Nanobody side chains against a helix-turn-helix regulator

An isoleucine on one of the target's helices stood out at this site, gathering hydrophobic side chains from the starting nanobody's framework, CDR1 and CDR3 around it. The target was a helix-turn-helix transcriptional regulator from Ligilactobacillus saerimneri, possibly a single domain of it. All structures and outcomes here were model predictions, and experiments might show something different.

Target sequence: MNTWDDLLKNQTALTKEEVYIIDSLSSLVVQRIKRGITQAELAKQMGMSQSQLARLENLDYFPEITMLYKYTAGLAAQIENNKKI

Starting nanobody: QVQLQESGGGLVQAGGSLRLSCAASGRTSSIYVSGWFRQAPGKEREFVAAIFWNTGRTYDADSVKGRFAISRDNAKNTVYLQMNSLKPEDTAVYYCAADGTGSTRRFPSPLAYWGQGTQVTVSS

Computed backbone of the complex, before any changes:
């Protein structure tokens, strides 16, 4: 299985909710990377350690949906902080 | 801990194609995301594409969408960037980058591991 589309077509181990979480988190991680925001910076905004954030980003566990909101809020806060002079 | 080596760059005519490779070595079992960035002379480094190793989910920058495709060979610890319909504006040094779960990150980089880069030059 070599692509996301192949996984979605043939998976029997993931629920629709789990697929949504994977897709959403991956998109958020790409947003962090694209904006040049480090794990340490984002983790600080989220009130967690860099190692905790690394485990989240690797999907060492499936986070609850509220963690996706916390990630989104952390990104927004760091983006706003980067704008200040 | 993880070493990345790009290859496949070169000189190509506009409209042509190239495939870049990024071979990872070392503690590669910890890698969860890889990406390509590029930097043209006098410009800031920009994101090109990313792939997640455990899911295969990919993302492309708008500037390359439909023309470039990132992929991963599950067996070889290698990430590819297929570049089609190349334009002179794609001329840049292309960098492979990756992140792992056991890495110690250094500021200010958004990803822990970086290759040395490979030149892509697109002539008109």
């Amino acid at each position: 299985m070599n692509t996301w589309d192949d996984l979605l077509k043939n998976q029997t181990a993931l629920t629709k909710e789990e697929v949504y979480i994977i897709d959403s988190l991956s998109s958020l991680v790409v947003q962090r990377i694209k904006r040049g925001i480090t794990q340490a910076e984002l983790a600080k905004q989220m009130g967690m350690s860099q190692s905790q954030l690394a485990r989240l980003e690797n999907l060492d566990y499936f986070p609850e949906i509220t963690m996706l909101y916390k990630y989104t809020a952390g990104l927004a806060a760091q983006i706003e902080n980067n704008k200040k002079i | 801990q993880v070493q990345l080596q790009e290859s496949g760059g070169g000189l190509v005519q506009a409209g042509g194609s190239l495939r870049l490779s990024c071979a990872a070595s070392g503690r590669t079992s910890s890698i969860y995301v890889s990406g390509w960035f590029r930097q043209a002379p006098g410009k800031e480094r920009e994101f090109v594409a990313a792939i997640f190793w455990n899911t295969g989910r990919t993302y492309d920058a708008d500037s390359v969408k439909g023309r470039f495709a990132i992929s991963r060979d599950n067996a070889k610890n290698t990430v590819y960037l297929q570049m089609n319909s190349l334009k002179p504006e794609d001329t840049a040094v292309y960098y492979c980058a990756a992140d792992g779960t056991g890495s110690t990150r250094r500021f200010p980089s958004p990803l822990a591991y970086w290759g040395q880069g490979t030149q892509v030059t697109v002539s008109s």

Residues were numbered sequentially along each chain, without an antibody numbering scheme. That isoleucine, target Ile33, met binder Val33, Phe37, Phe47, Pro110 and Leu111. On one side, CDR2 lay along the target helix running from Asp23 to Val30. On the other, binder Tyr32 and Arg105 reached target Gln39. Each trial made swaps in the working design, the best binder up to that point.

Computationally, the binder carrying Phe52→Leu and Pro110→Thr bound far less favorably than the starting design, and no reliable pose emerged. In CDR2, Phe52 had covered target Ser26, Val29 and Val30. In CDR3, Pro110 had rested against target Ile33 and Gly36, its backbone hydrogen-bonded to target Arg32. A smaller side chain and a looser loop could each have undermined that fit.

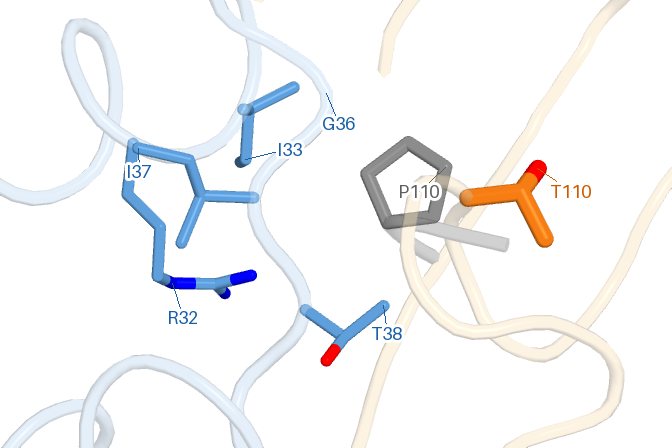
Pro110→Thr overlaid on the earlier pose near target Arg32, Ile33 and Gly36, with the old side chain gray, the new one orange and target residues blue. Throughout, dashed lines are the polar contacts of just the one model drawn; some don't hold up in repeat predictions, and the text doesn't count them.

Under Asn54→Arg and Ser109→Tyr, the predicted interface became stronger, and this variant became the working design. Binder Asn54 in CDR2 had hydrogen-bonded to the backbone of target Asn58. Arginine kept that bond, reached the backbone of target Leu59 and formed salt bridges with target Asp5 and Asp60. CDR3 position 109 only grazed target Thr38 either way, so the long cation between acidic residues seemed the likelier cause.

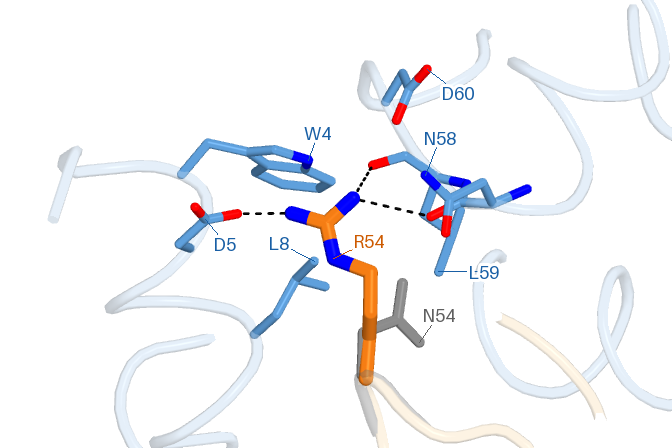
Asn54→Arg beside target Asp5, Asn58, Leu59 and Asp60.

It seemed from the model that Thr55→Asn with Arg57→Gln was highly unfavorable to binding, leaving the nanobody without a dependable placement. In CDR2, Thr55 had leaned on target Ile22 and Arg57 had formed a salt bridge with target Asp23. The neutral amides offered neither threonine's methyl group nor arginine's charge, which may explain the loss.

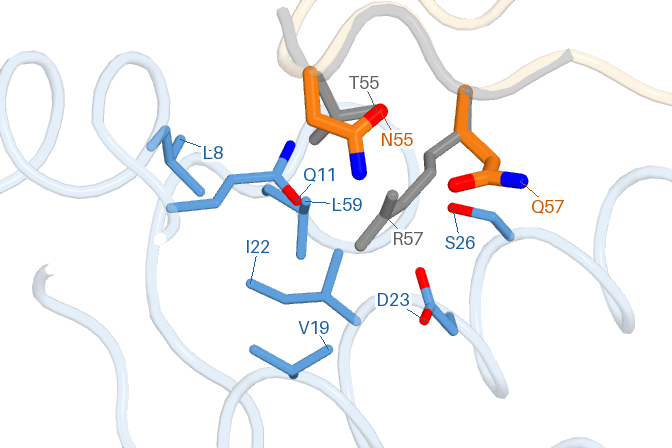
Thr55→Asn and Arg57→Gln overlaid on the earlier pose near target Ile22 and Asp23.

With Thr101→Val and Phe107→Asn, both in CDR3, the binder was computed to bind more favorably, and both swaps were carried forward. Valine lay against target Asn58 as threonine had, with a methyl in place of the hydroxyl. Position 107 skimmed target Thr38 before and after. These unchanged contacts did not explain the gain.

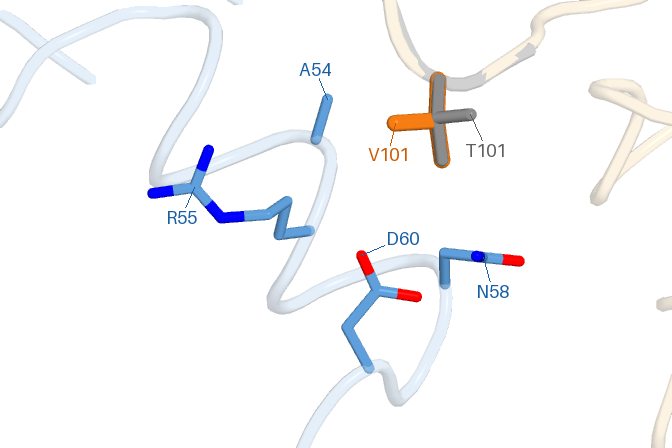
Thr101→Val near target Ala54, Arg55 and Asn58.

Under Tyr32→Gln and Arg54→Met, the modelled interface became much weaker, with no trustworthy pose. Tyr32 in CDR1 had hydrogen-bonded to target Gln39 and Glu57 while lying against target Glu57 and Asn58. Glutamine could offer hydrogen bonds but no ring, and methionine had much of arginine's length but no charge for target Asp5 and Asp60. Either loss could have been responsible.

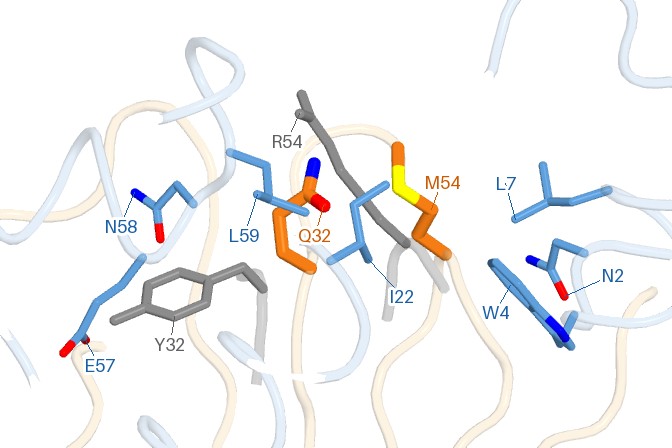
Tyr32→Gln and Arg54→Met near target Trp4, Glu57, Asn58 and Leu59.

Tyr32→Leu with Arg54→Ser appeared strongly unfavorable to predicted binding, and the complex could not be placed with confidence. Leucine kept hydrophobic bulk but could not hydrogen-bond to target Gln39 or Glu57, while serine was presumably too short to span the target's aspartates.

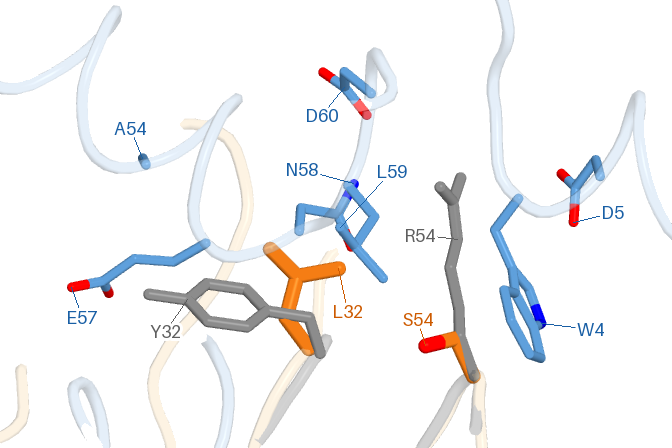
Tyr32→Leu and Arg54→Ser overlaid on the earlier pose near target Asp5, Glu57 and Asp60.

Computationally, the binder carrying Tyr109→Glu and Leu111→Phe in CDR3 bound far worse than the working design and had no convincing pose. Tyr109 had only brushed target Thr38, whereas Leu111 had sat against target Ile33. A rigid ring may have crowded that hydrophobic cluster, although the new negative charge could also have contributed.

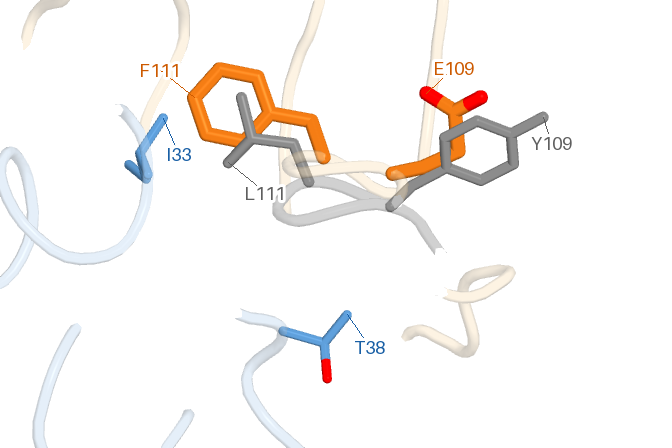
Tyr109→Glu and Leu111→Phe near target Ile33 and Thr38.

Under Tyr59→Trp and Arg106→Pro, the predicted interface became weaker. Tyr59 in CDR2 had lain across target Ser26, Ser27 and Val30 and hydrogen-bonded to the backbone of target Asp23. Tryptophan covered the same stretch but lost the bond, suggesting that the hydroxyl mattered. CDR3 position 106 had no lasting target contact in either form, though proline may have altered the loop, where Ser103 gained a backbone hydrogen bond to target Gln50.

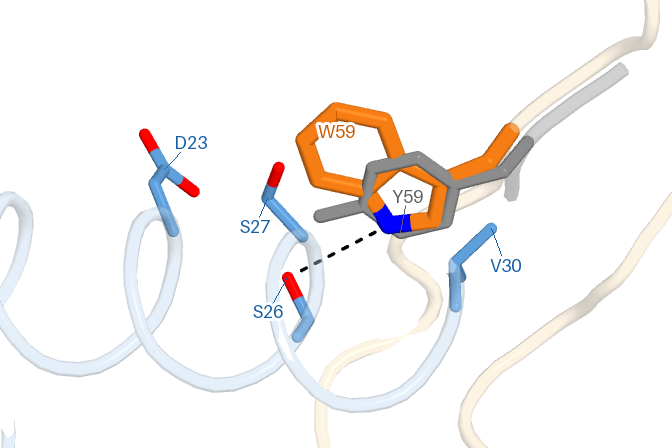
Tyr59→Trp beside target Asp23, Ser26, Ser27 and Val30.

It seemed that Arg57→Asn with Tyr59→Val was unfavorable to computed binding. Asn57 traded the salt bridge for hydrogen bonds to target Asp23 and Ser26. Val59 still met target Ser26 and Val30 but lost Ser27 and the backbone bond to Asp23. Binder Thr55 picked up contact with target Ile22, yet the shorter side chains apparently gave up more than was gained.

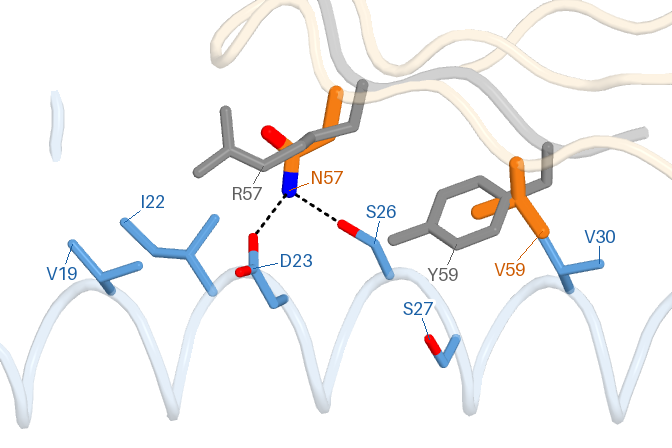
Arg57→Asn and Tyr59→Val along target Asp23, Ser26, Ser27 and Val30.

The binder carrying Val33→Ile and Arg106→Thr was predicted to bind more favorably and became the working design. In CDR1, Val33 had by then made only light contact with target Ile33, and the longer isoleucine also brushed target Val29. Position 106 still had no stable partner. Better filling of the hydrophobic patch was plausible, but such faint contacts could not settle the cause.

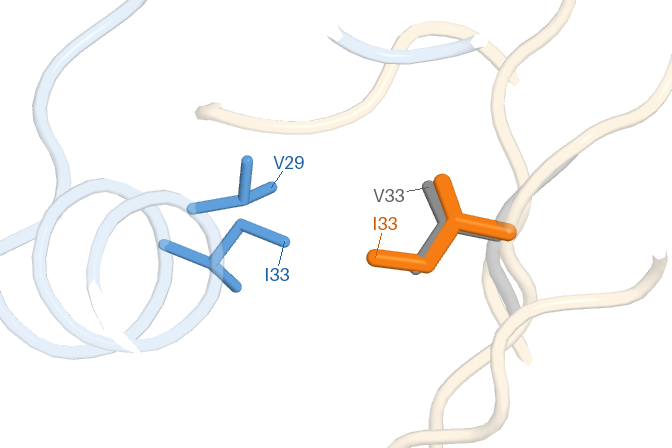
Binder Val33→Ile beside target Val29 and Ile33.

Under Phe52→Trp and Tyr59→Gln, the computed interface became far weaker and no pose was well supported. The original rings had shared target Ser26 and Val30. Tryptophan may have been too large at 52, while glutamine at 59 removed a flat surface from the helix.

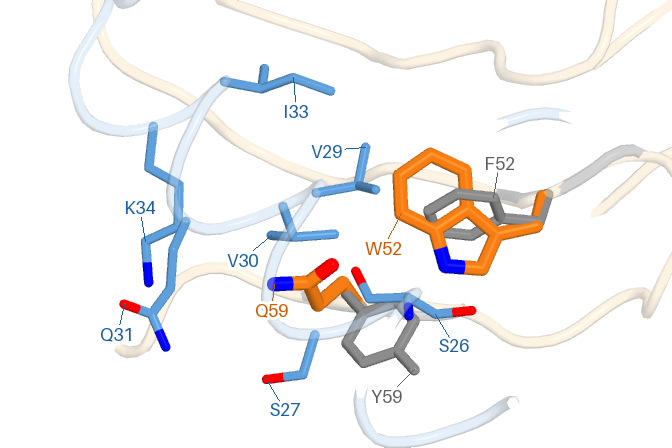
Phe52→Trp and Tyr59→Gln overlaid on the earlier pose near target Ser26, Val29 and Val30.

Arg105→Gln with Pro108→Trp, both in CDR3, seemed inconsequential for predicted binding, and the working design stayed as it was. Arg105 had touched and hydrogen-bonded to target Gln39, whereas glutamine merely grazed target Gln50. Pro108 had skimmed target Gly36 and Thr38, and tryptophan skimmed only Thr38. Binder Arg54 gained contact with target Leu8. Either the Gln39 bond was dispensable or other changes offset its loss.

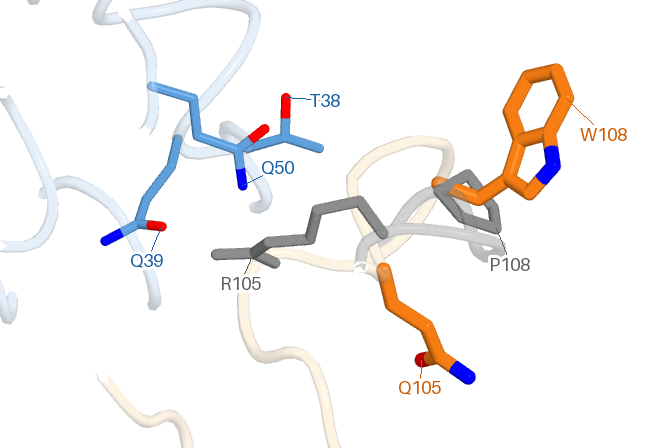
Arg105→Gln and Pro108→Trp near target Thr38, Gln39 and Gln50.

Computationally, the binder carrying Arg54→Asn and Val101→Thr, both returns to starting residues, bound less favorably. Arg54 had by this stage also lain against target Trp4 and made a backbone hydrogen bond with it. Asparagine lost those contacts, the salt bridges and the bond to target Leu59, keeping only the bond to target Asn58. Position 101 still met Asn58, and binder Tyr59 gained a bond to the backbone of target Ser27. The losses pointed to position 54, though it was not tested alone.

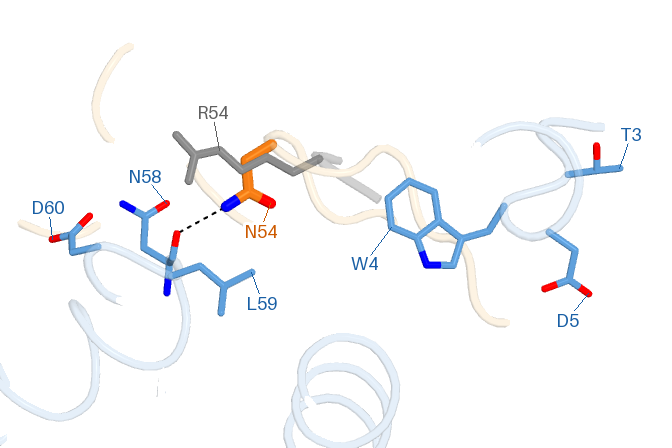
Arg54→Asn near target Trp4, Asp5, Asn58 and Asp60.

Under Tyr32→Thr and Arg54→Gln, the modelled interface became much weaker, and the binder's position was left uncertain. Threonine probably held its hydroxyl too close to the backbone to reach target Gln39 and Glu57, and glutamine could not form salt bridges with target Asp5 and Asp60.

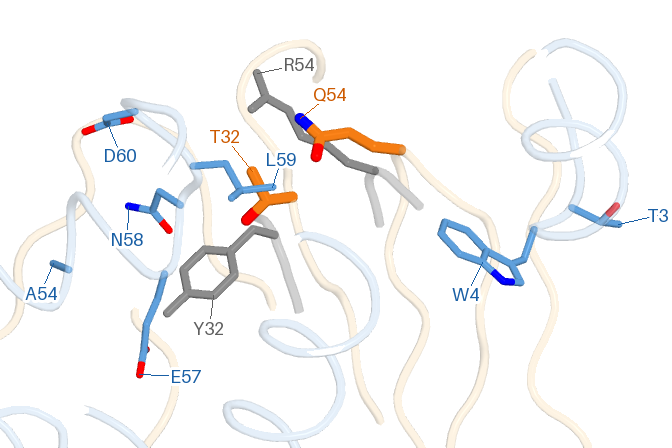
Tyr32→Thr and Arg54→Gln near target Trp4, Glu57, Asn58 and Asp60.

In the model, Tyr59→Leu with Arg105→Ile seemed highly unfavorable to binding and gave no credible pose. Aliphatic side chains could not hydrogen-bond to the backbone of target Asp23 or to target Gln39. Earlier variants had kept a pose without one or the other bond, so the combined loss, or a β-branched residue in the loop, may have been the problem.

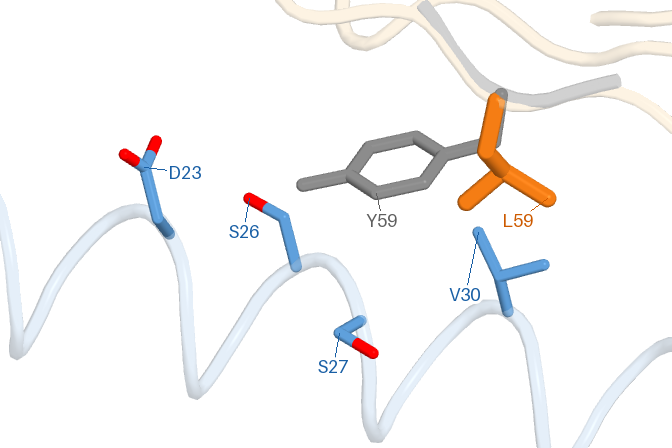
Tyr59→Leu overlaid on the earlier pose beside target Asp23, Ser26, Ser27 and Val30.

The binder carrying Ile33→Leu and Asp99→Ser was computed to bind far less favorably, with no secure placement. Binder Ile33 had lightly touched target Val29 and Ile33, and Asp99 in CDR3 had just reached target Gln39. Such slight contacts did not account for so large a drop; the swaps may have disturbed the binder's own loops.

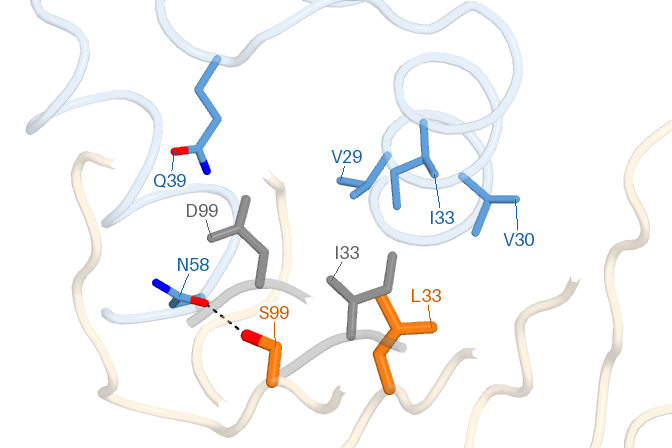
Binder Ile33→Leu and Asp99→Ser near target Val29, Ile33 and Gln39.

Under Phe52→Leu and Arg105→Ile, the predicted interface became far weaker, without a reliable pose. Leucine offered less surface to target Ser26, Val29 and Val30, and isoleucine had no polar group for target Gln39. Each swap had appeared in an earlier large loss, but never alone, so neither could be singled out.

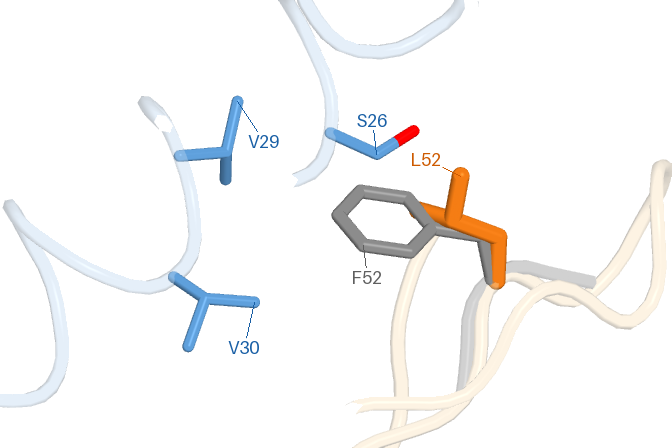
Phe52→Leu overlaid on the earlier pose beside target Ser26, Val29 and Val30.

The best design overall carried Val33→Ile, Asn54→Arg, Thr101→Val, Arg106→Thr, Phe107→Asn and Ser109→Tyr. It was predicted to bind far better than the starting nanobody, with a confidently modelled interface.

Final sequence: QVQLQESGGGLVQAGGSLRLSCAASGRTSSIYISGWFRQAPGKEREFVAAIFWRTGRTYDADSVKGRFAISRDNAKNTVYLQMNSLKPEDTAVYYCAADGVGSTRTNPYPLAYWGQGTQVTVSS

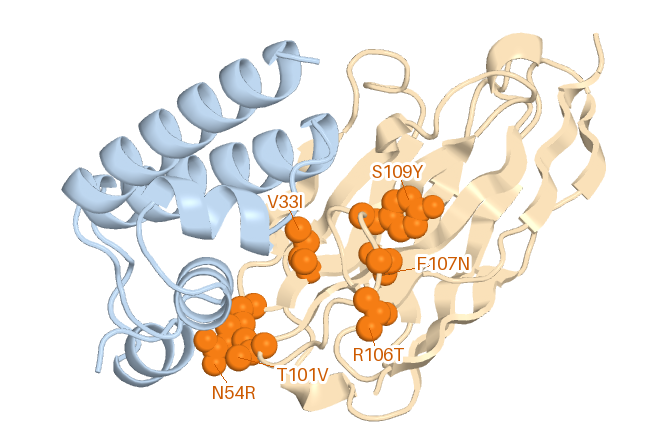
The final complex, with the target pale blue, the binder pale orange and side chains that differ from the start as orange spheres.

The predictions favored a hydrophobic center with polar anchors on its flanks. At the center, binder Phe37, Phe47, Pro110 and Leu111 surrounded target Ile33, while Phe52 covered target Val29 and Val30. On the flanks, they favored a long cation at binder position 54 for target Asp5 and Asp60, another at 57 for target Asp23, and threonine at 55 against target Trp4 and Ile22. Tyrosine suited binder positions 32 and 59, apparently by combining a flat ring with a hydrogen bond, to target Gln39 and Glu57 from 32 and to the Asp23 backbone from 59. Isoleucine at 33 and valine at 101 accompanied predicted gains, and 105 tolerated glutamine as well as arginine.

Because every swap had a partner, these preferences remained inferences. The predictions argued against neutralizing binder Arg54 or Arg57, replacing Tyr32 or Tyr59, resizing Phe52, disturbing Pro110, Leu111 or Asp99, and placing leucine at 33 or isoleucine at 105. Binder positions 106 to 109, which made little target contact, appeared to leave the most room for variation.